Shaping a minibinder for ribosomal protein uS17

A lone tryptophan sits on a strand of small ribosomal subunit protein uS17, at a site where arginines and lysines mingle with hydrophobic side chains. This protein is our target, and the binder is a 70-residue minibinder with three helices.

Target sequence: MNKNEKMVRSLMGTVVSNKMNDTVVVRVERRVKHPKYGKFIKRSTKIHAHDKGNEGQIGDIVTIRECRPISKTKSWTLVKINERAEKVE

Starting binder: SDREYFRQFSAAELRDTLAHYRYEFAAARREYERTRGSGWAYYYRKVMNDYAELIDMVKEVLPEAEAREQ

Predicted starting complex, target first:
Amino acid sequence: MNKNEKMVRSLMGTVVSNKMNDTVVVRVERRVKHPKYGKFIKRSTKIHAHDKGNEGQIGDIVTIRECRPISKTKSWTLVKINERAEKVE
Amino acid sequence: SDREYFRQFSAAELRDTLAHYRYEFAAARREYERTRGSGWAYYYRKVMNDYAELIDMVKEVLPEAEAREQ
């Protein structure tokens, strides 16, 4: 019996905006495939996530997790920066 | 476009695709209802919207394929 095992679901995506105070906008992509050919159609969702200190930068690959609602559209928080964007000079 | 993508398939393939997208829409709707009041509800609402859009496109294209074949 796997009592007390708790799955905490998260989403991974790319930071597309960090203009707001303590907030990043993360684009989460989904693939929708056609069963016969294995091809896919891309769809995405932009999610506002809390990022105290604005640690996420545009282009970063990040993991976000649900949190208690901070506002109507902000119920997620940044928990990990998986990959930093390549800096372009 | 997405609509042109669907035009390459037969009527039978489009019917199968439509059934698949309808199944996925219903699954997303169940998740939306189950997660109301959380950030996941917002996410699943977007998933529902994506499949609804695809369903509409397939429904528009399907009669064209049916006419070509019959």

All structures and binding outcomes here are computed, not measured in a laboratory. Each step alters the running best and is compared with it, beginning with the starting binder.

What happens with V47E, which puts an acid in place of a valine on the binder's third helix?

Prediction: The change is expected to hurt. Val47 rests against the target's Arg30, and with glutamate the binder has no reliable placement. An acid beside an arginine sounds attractive, but this position may need nonpolar contact with the arginine's carbon chain.

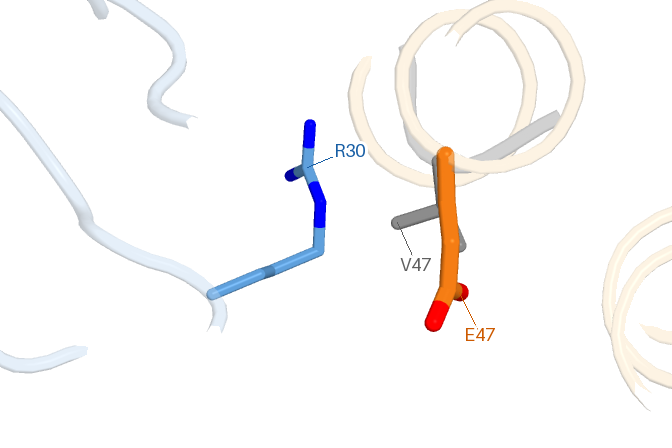
V47E beside target Arg30, with the old side chain gray, the new one orange and the target's residues blue. The close-ups each come from a single predicted structure, whose polar contacts are dashed; the description keeps to bonds found in a majority of the models.

How does E53Y, further along the same helix, fare?

Prediction: It underperforms in silico. Glu53 forms a salt bridge with the target's Arg43, which uncharged tyrosine cannot reproduce. The variant's docking is uncertain, so the missing charge is only a likely cause.

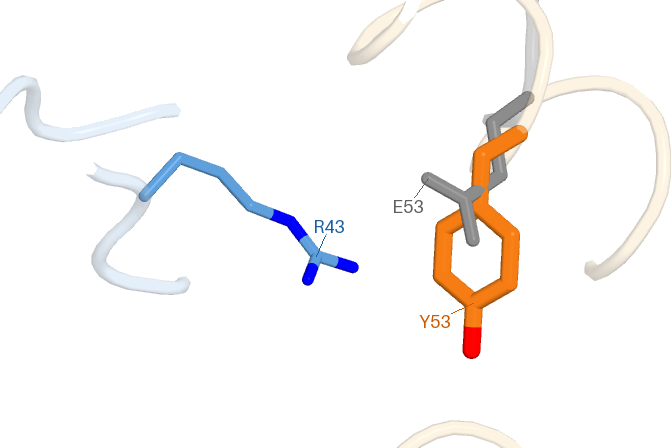
E53Y with target Arg43.

What about a small polar residue at position 47, through V47S?

Prediction: This is predicted to diminish binding greatly, and no trustworthy complex emerges. Serine and glutamate differ in size and charge, yet both fall short of valine, suggesting that its branched, greasy surface is what suits the target's Arg30.

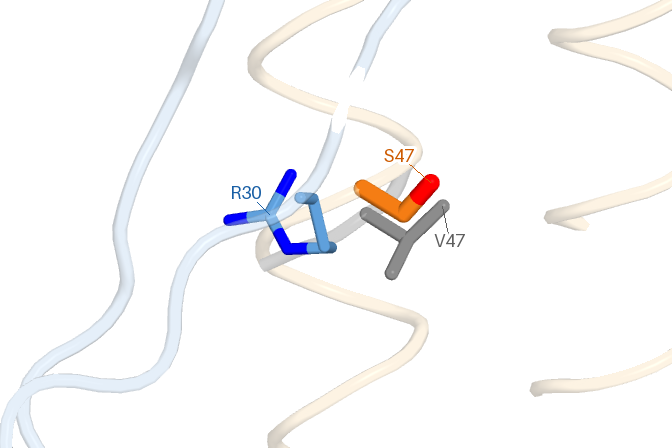
V47S with target Arg30.

What does W40F, one aromatic for another near the start of the third helix, do?

Prediction: It is predicted to be deleterious. Trp40 nestles among the target's Arg9, Ser10, Leu11, Glu66 and Trp76, the lone tryptophan. With phenylalanine the binding arrangement is in doubt, perhaps because a single ring cannot span this broad patch.

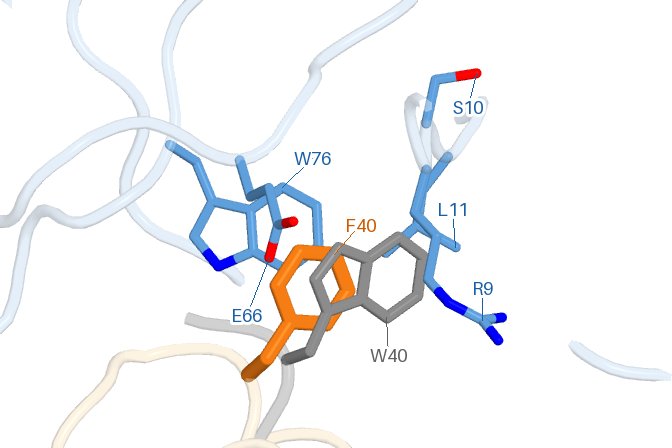
W40F among target Arg9, Ser10, Leu11, Glu66 and Trp76.

How does S38G+K46T, which alters the third helix and the loop before it, compare?

Prediction: The pair outperforms in silico and becomes the running best. Gly38 gives up serine's hydrogen bond to the target's Glu66. Thr46 keeps lysine's contact with the target's Thr45 and adds a hydrogen bond to it, while binder Tyr42 and Tyr43 settle against that same residue. A short, neutral side chain may fit this basic surface better than lysine, though the two changes cannot be credited separately.

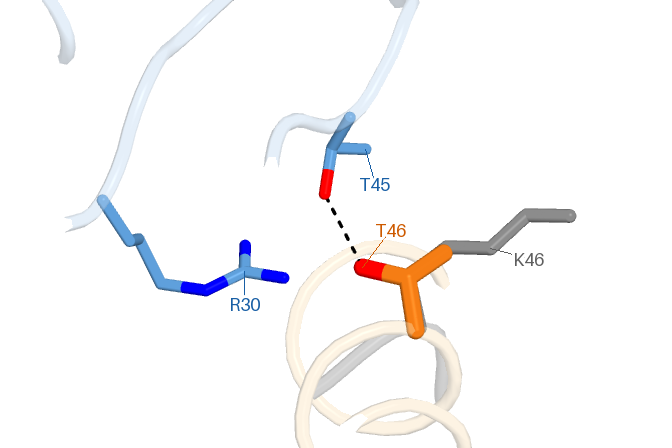
K46T with target Arg30 and Thr45.

What follows from D2I+Y51F, which makes the first and third helices more hydrophobic?

Prediction: The pair is predicted to be neutral and is not kept. Ile2 trades aspartate's salt bridge with target Arg43 for contact with target Ile41, and binder Tyr5 leaves target Lys39. Phe51 lies against target Val32 just as tyrosine does. Gains and losses may simply cancel.

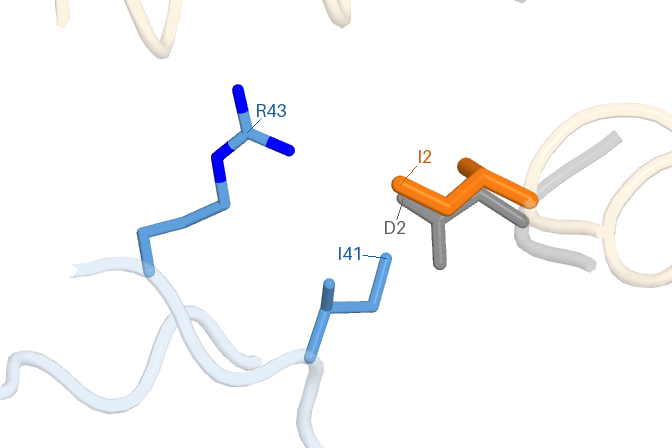
D2I with target Ile41 and Arg43.

Where does Y43E+D50M, adding one acid to the third helix and removing another, lead?

Prediction: It is expected to hurt badly. Tyr43 covers the target's Leu11 and Thr45, while Asp50 forms a salt bridge with target Arg30 and leans on Arg43. The variant cannot be placed with confidence. Losing the ring, the charge pair or both could be responsible.

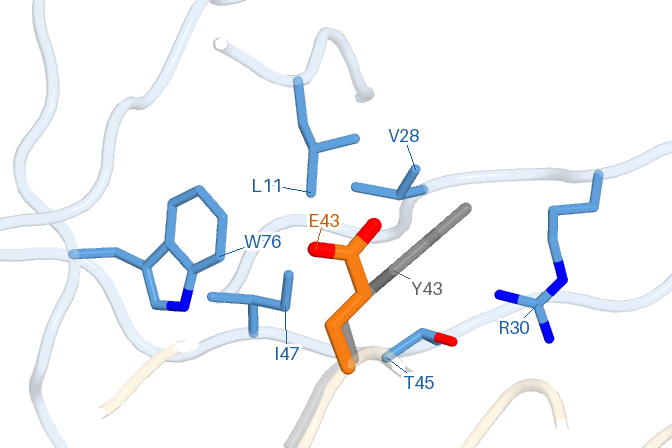
Y43E, laid onto the earlier design's pose, with target Leu11, Val28, Arg30, Thr45, Ile47 and Trp76.

What is the effect of Y44D, also on the third helix?

Prediction: It is predicted to be strongly deleterious. Tyr44 hydrogen-bonds to the target's Arg9, and aspartate leaves the complex poorly defined. Although its charge complements arginine, it may be too short to reach, and it lacks the ring's bulk.

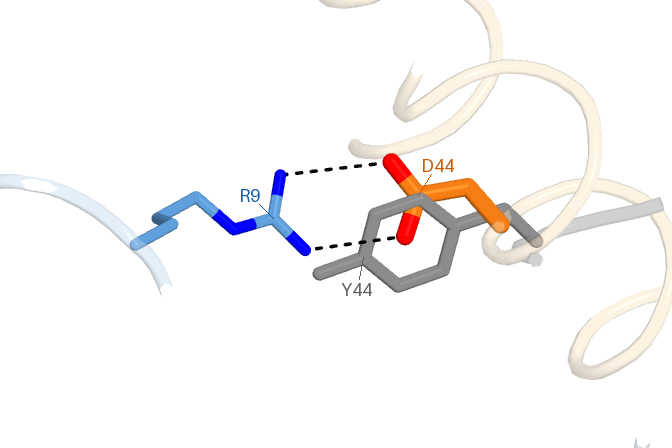
Y44D with target Arg9.

Turning to the second helix, what does H20Q bring?

Prediction: It performs about the same in silico, so the running best stands. His20 touches the target's Pro35 and hydrogen-bonds to the backbone of Lys33, whereas Gln20 finds no lasting partner. Other contacts shift: binder Phe9 meets target His34, binder Glu13 moves from target Tyr37 to Lys36, and binder Trp40 gains a backbone hydrogen bond with target Glu66. Histidine's contacts appear replaceable.

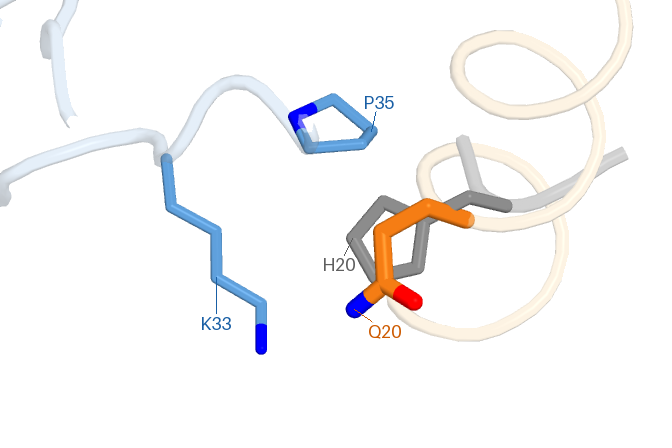
H20Q with target Lys33 and Pro35.

How does G38T+Y42W, enlarging a loop residue and a third-helix aromatic, turn out?

Prediction: The pair is predicted to diminish binding. Thr38, like glycine, only grazes the target's Glu66. Trp42 retains the hydrogen bond to the backbone of target Lys46 but loses tyrosine's packing against Thr45. New hydrogen bonds from binder Gly39 and Trp40 appear, while that of His20 disappears. A poorer ring fit or a less flexible loop could explain the result.

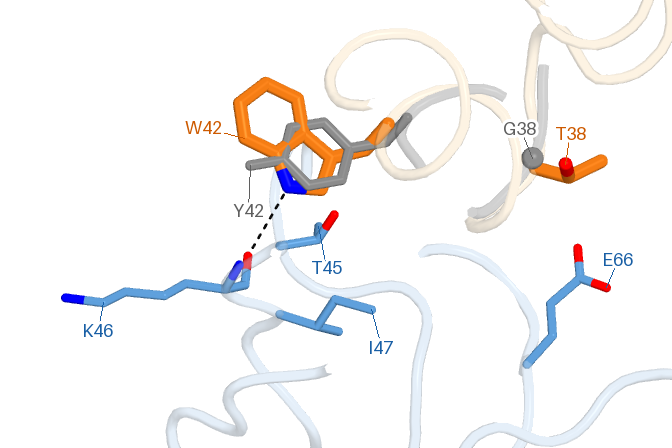
G38T+Y42W with target Thr45, Lys46, Ile47 and Glu66.

What comes of E13K+D50E, a charge reversal on the second helix and a longer acid on the third?

Prediction: It underperforms by a wide margin in silico. The changed residues' own contacts do not show why: Lys13 still meets target Tyr37, and Glu50 still pairs with target Arg30 and touches Arg43. However, target Thr45 loses its contact with binder Tyr43 and its hydrogen bond with Thr46. The longer acid may displace the helix, or the lysine may be unwelcome near a basic target.

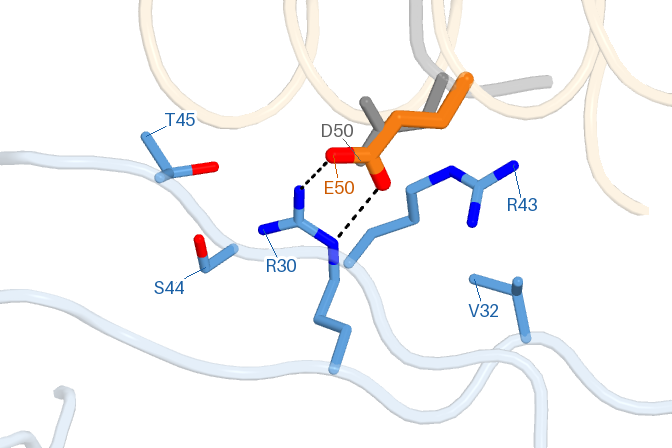
D50E with target Arg30, Val32, Arg43, Ser44 and Thr45.

What should we expect from Y21R+T46N, on the second and third helices?

Prediction: The pair is predicted to diminish binding sharply. Tyr21 only brushes the target's Val32 and Ile41, and Arg21 is similarly loose beside Val32, Lys33 and His34. Asn46 stays against target Thr45 without threonine's hydrogen bond, and binder His20 loses its bond to the Lys33 backbone. Both the missing bonds and the added positive charge are plausible causes.

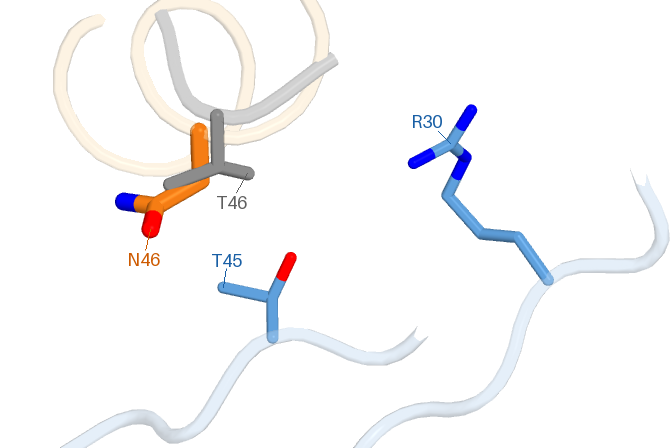
T46N with target Arg30 and Thr45.

And if position 21 changes alone, through Y21N?

Prediction: The change is expected to make little difference and is not carried forward. Asn21 makes no persistent contact, while binder Asp16 picks up packing and a hydrogen bond with target Tyr37. Tyrosine's light touch here seems to contribute little.

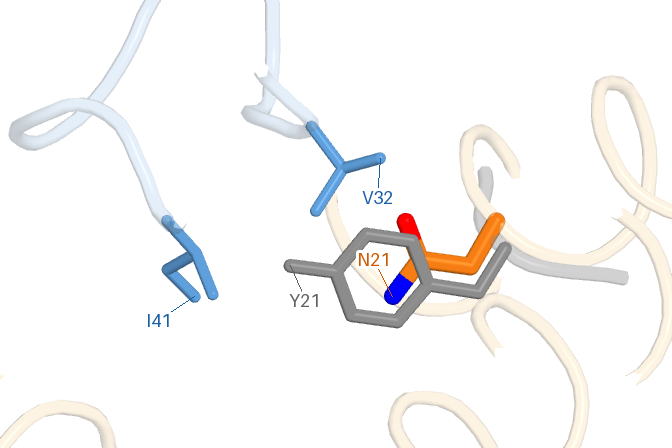
Y21N with target Val32 and Ile41.

What does D2E, lengthening a first-helix acid by one carbon, do?

Prediction: It is predicted to be beneficial and joins the running best. Both acids form a salt bridge with the target's Arg43, so the contacts alone do not explain the gain. Glutamate's extra reach may allow a more comfortable geometry.

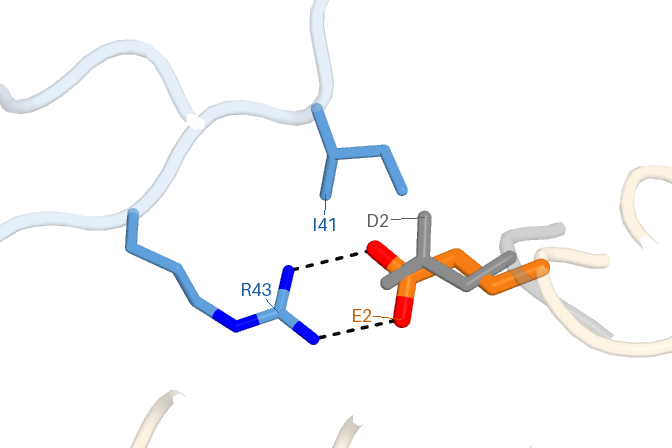
D2E with target Ile41 and Arg43.

How does H20L+Y21W, at neighbouring positions on the second helix, fare?

Prediction: The pair is predicted to boost binding and is carried forward. In the design it replaces, His20 touches only target Pro35, and Tyr21 only Val32. Leu20 now covers His34 as well as Pro35, while Trp21 spreads over Val32, His34 and Ile41 and hydrogen-bonds to the Lys33 backbone. Binder Glu24 also gains a salt bridge with target Lys33. Fuller coverage of this loop probably helps, although neither change is tested alone.

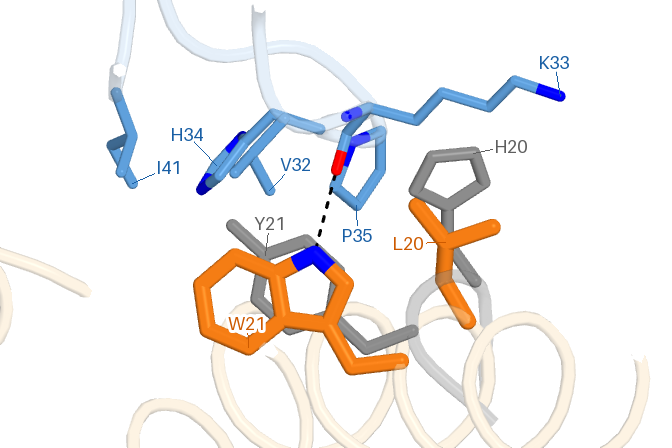
H20L+Y21W with target Val32, Lys33, His34, Pro35 and Ile41.

What happens with G39R, at the start of the third helix?

Prediction: It is expected to hurt severely. Gly39 makes a backbone hydrogen bond with the target's Glu66. Arg39 instead lies along target Glu66, Cys67 and Ser75 and bonds to the Cys67 backbone, but binder Trp40 swaps its packing on Glu66 for a hydrogen bond, and Tyr44 loses its bond to target Arg9. The bulky side chain seems to gain contacts at the expense of its neighbours' fit.

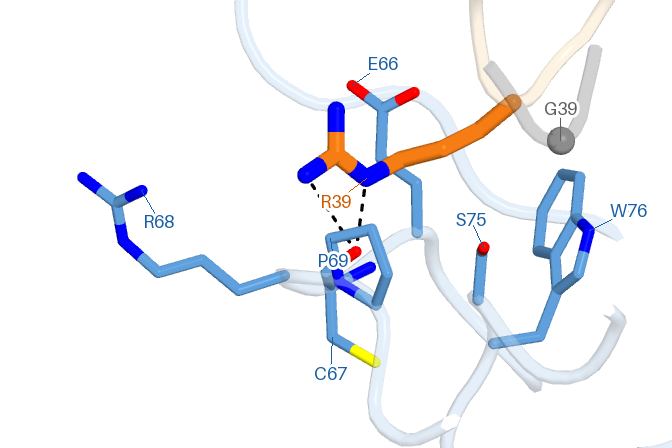
G39R with target Glu66, Cys67, Arg68, Pro69, Ser75 and Trp76.

The best design overall carries D2E+H20L+Y21W+S38G+K46T. It far outperforms the starting binder in silico, and its interface is modelled with confidence.

Final binder: SEREYFRQFSAAELRDTLALWRYEFAAARREYERTRGGGWAYYYRTVMNDYAELIDMVKEVLPEAEAREQ

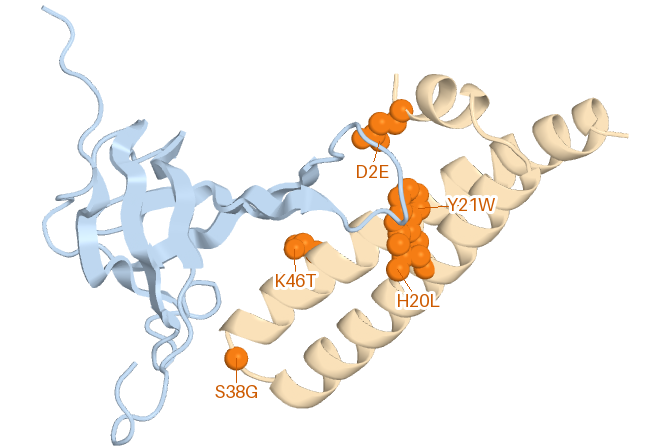
The final complex, with the target pale blue, the binder pale orange and the side chains that differ from the start as orange spheres.

The predictions favor a binder whose third helix carries the interface. They prefer glycine at 39 by the target's Glu66, tryptophan at 40 against Leu11 and Trp76, tyrosine at 44 reaching Arg9, and nonpolar valine at 47 against Arg30. Around the target's Thr45 they favor binder Tyr42, Tyr43 and a short, hydrogen-bonding Thr46, with Gly38 in the preceding loop, though that evidence comes from paired changes.

They also favor acids facing the target's arginines: binder Glu2 and Glu53 for Arg43, and probably Asp50 for Arg30. On the second helix, Leu20 and Trp21 together supply broad hydrophobic cover for the target's stretch from Val32 to Pro35.

The changes to avoid, by these predictions, are a bulky arginine at binder position 39, a smaller ring at 40 and polar residues at 47. Added positive charge is suspect, since every step that introduces it fares much worse. Yet acids are not welcome everywhere on this basic target: each design that puts one in place of an interface tyrosine or valine underperforms in silico.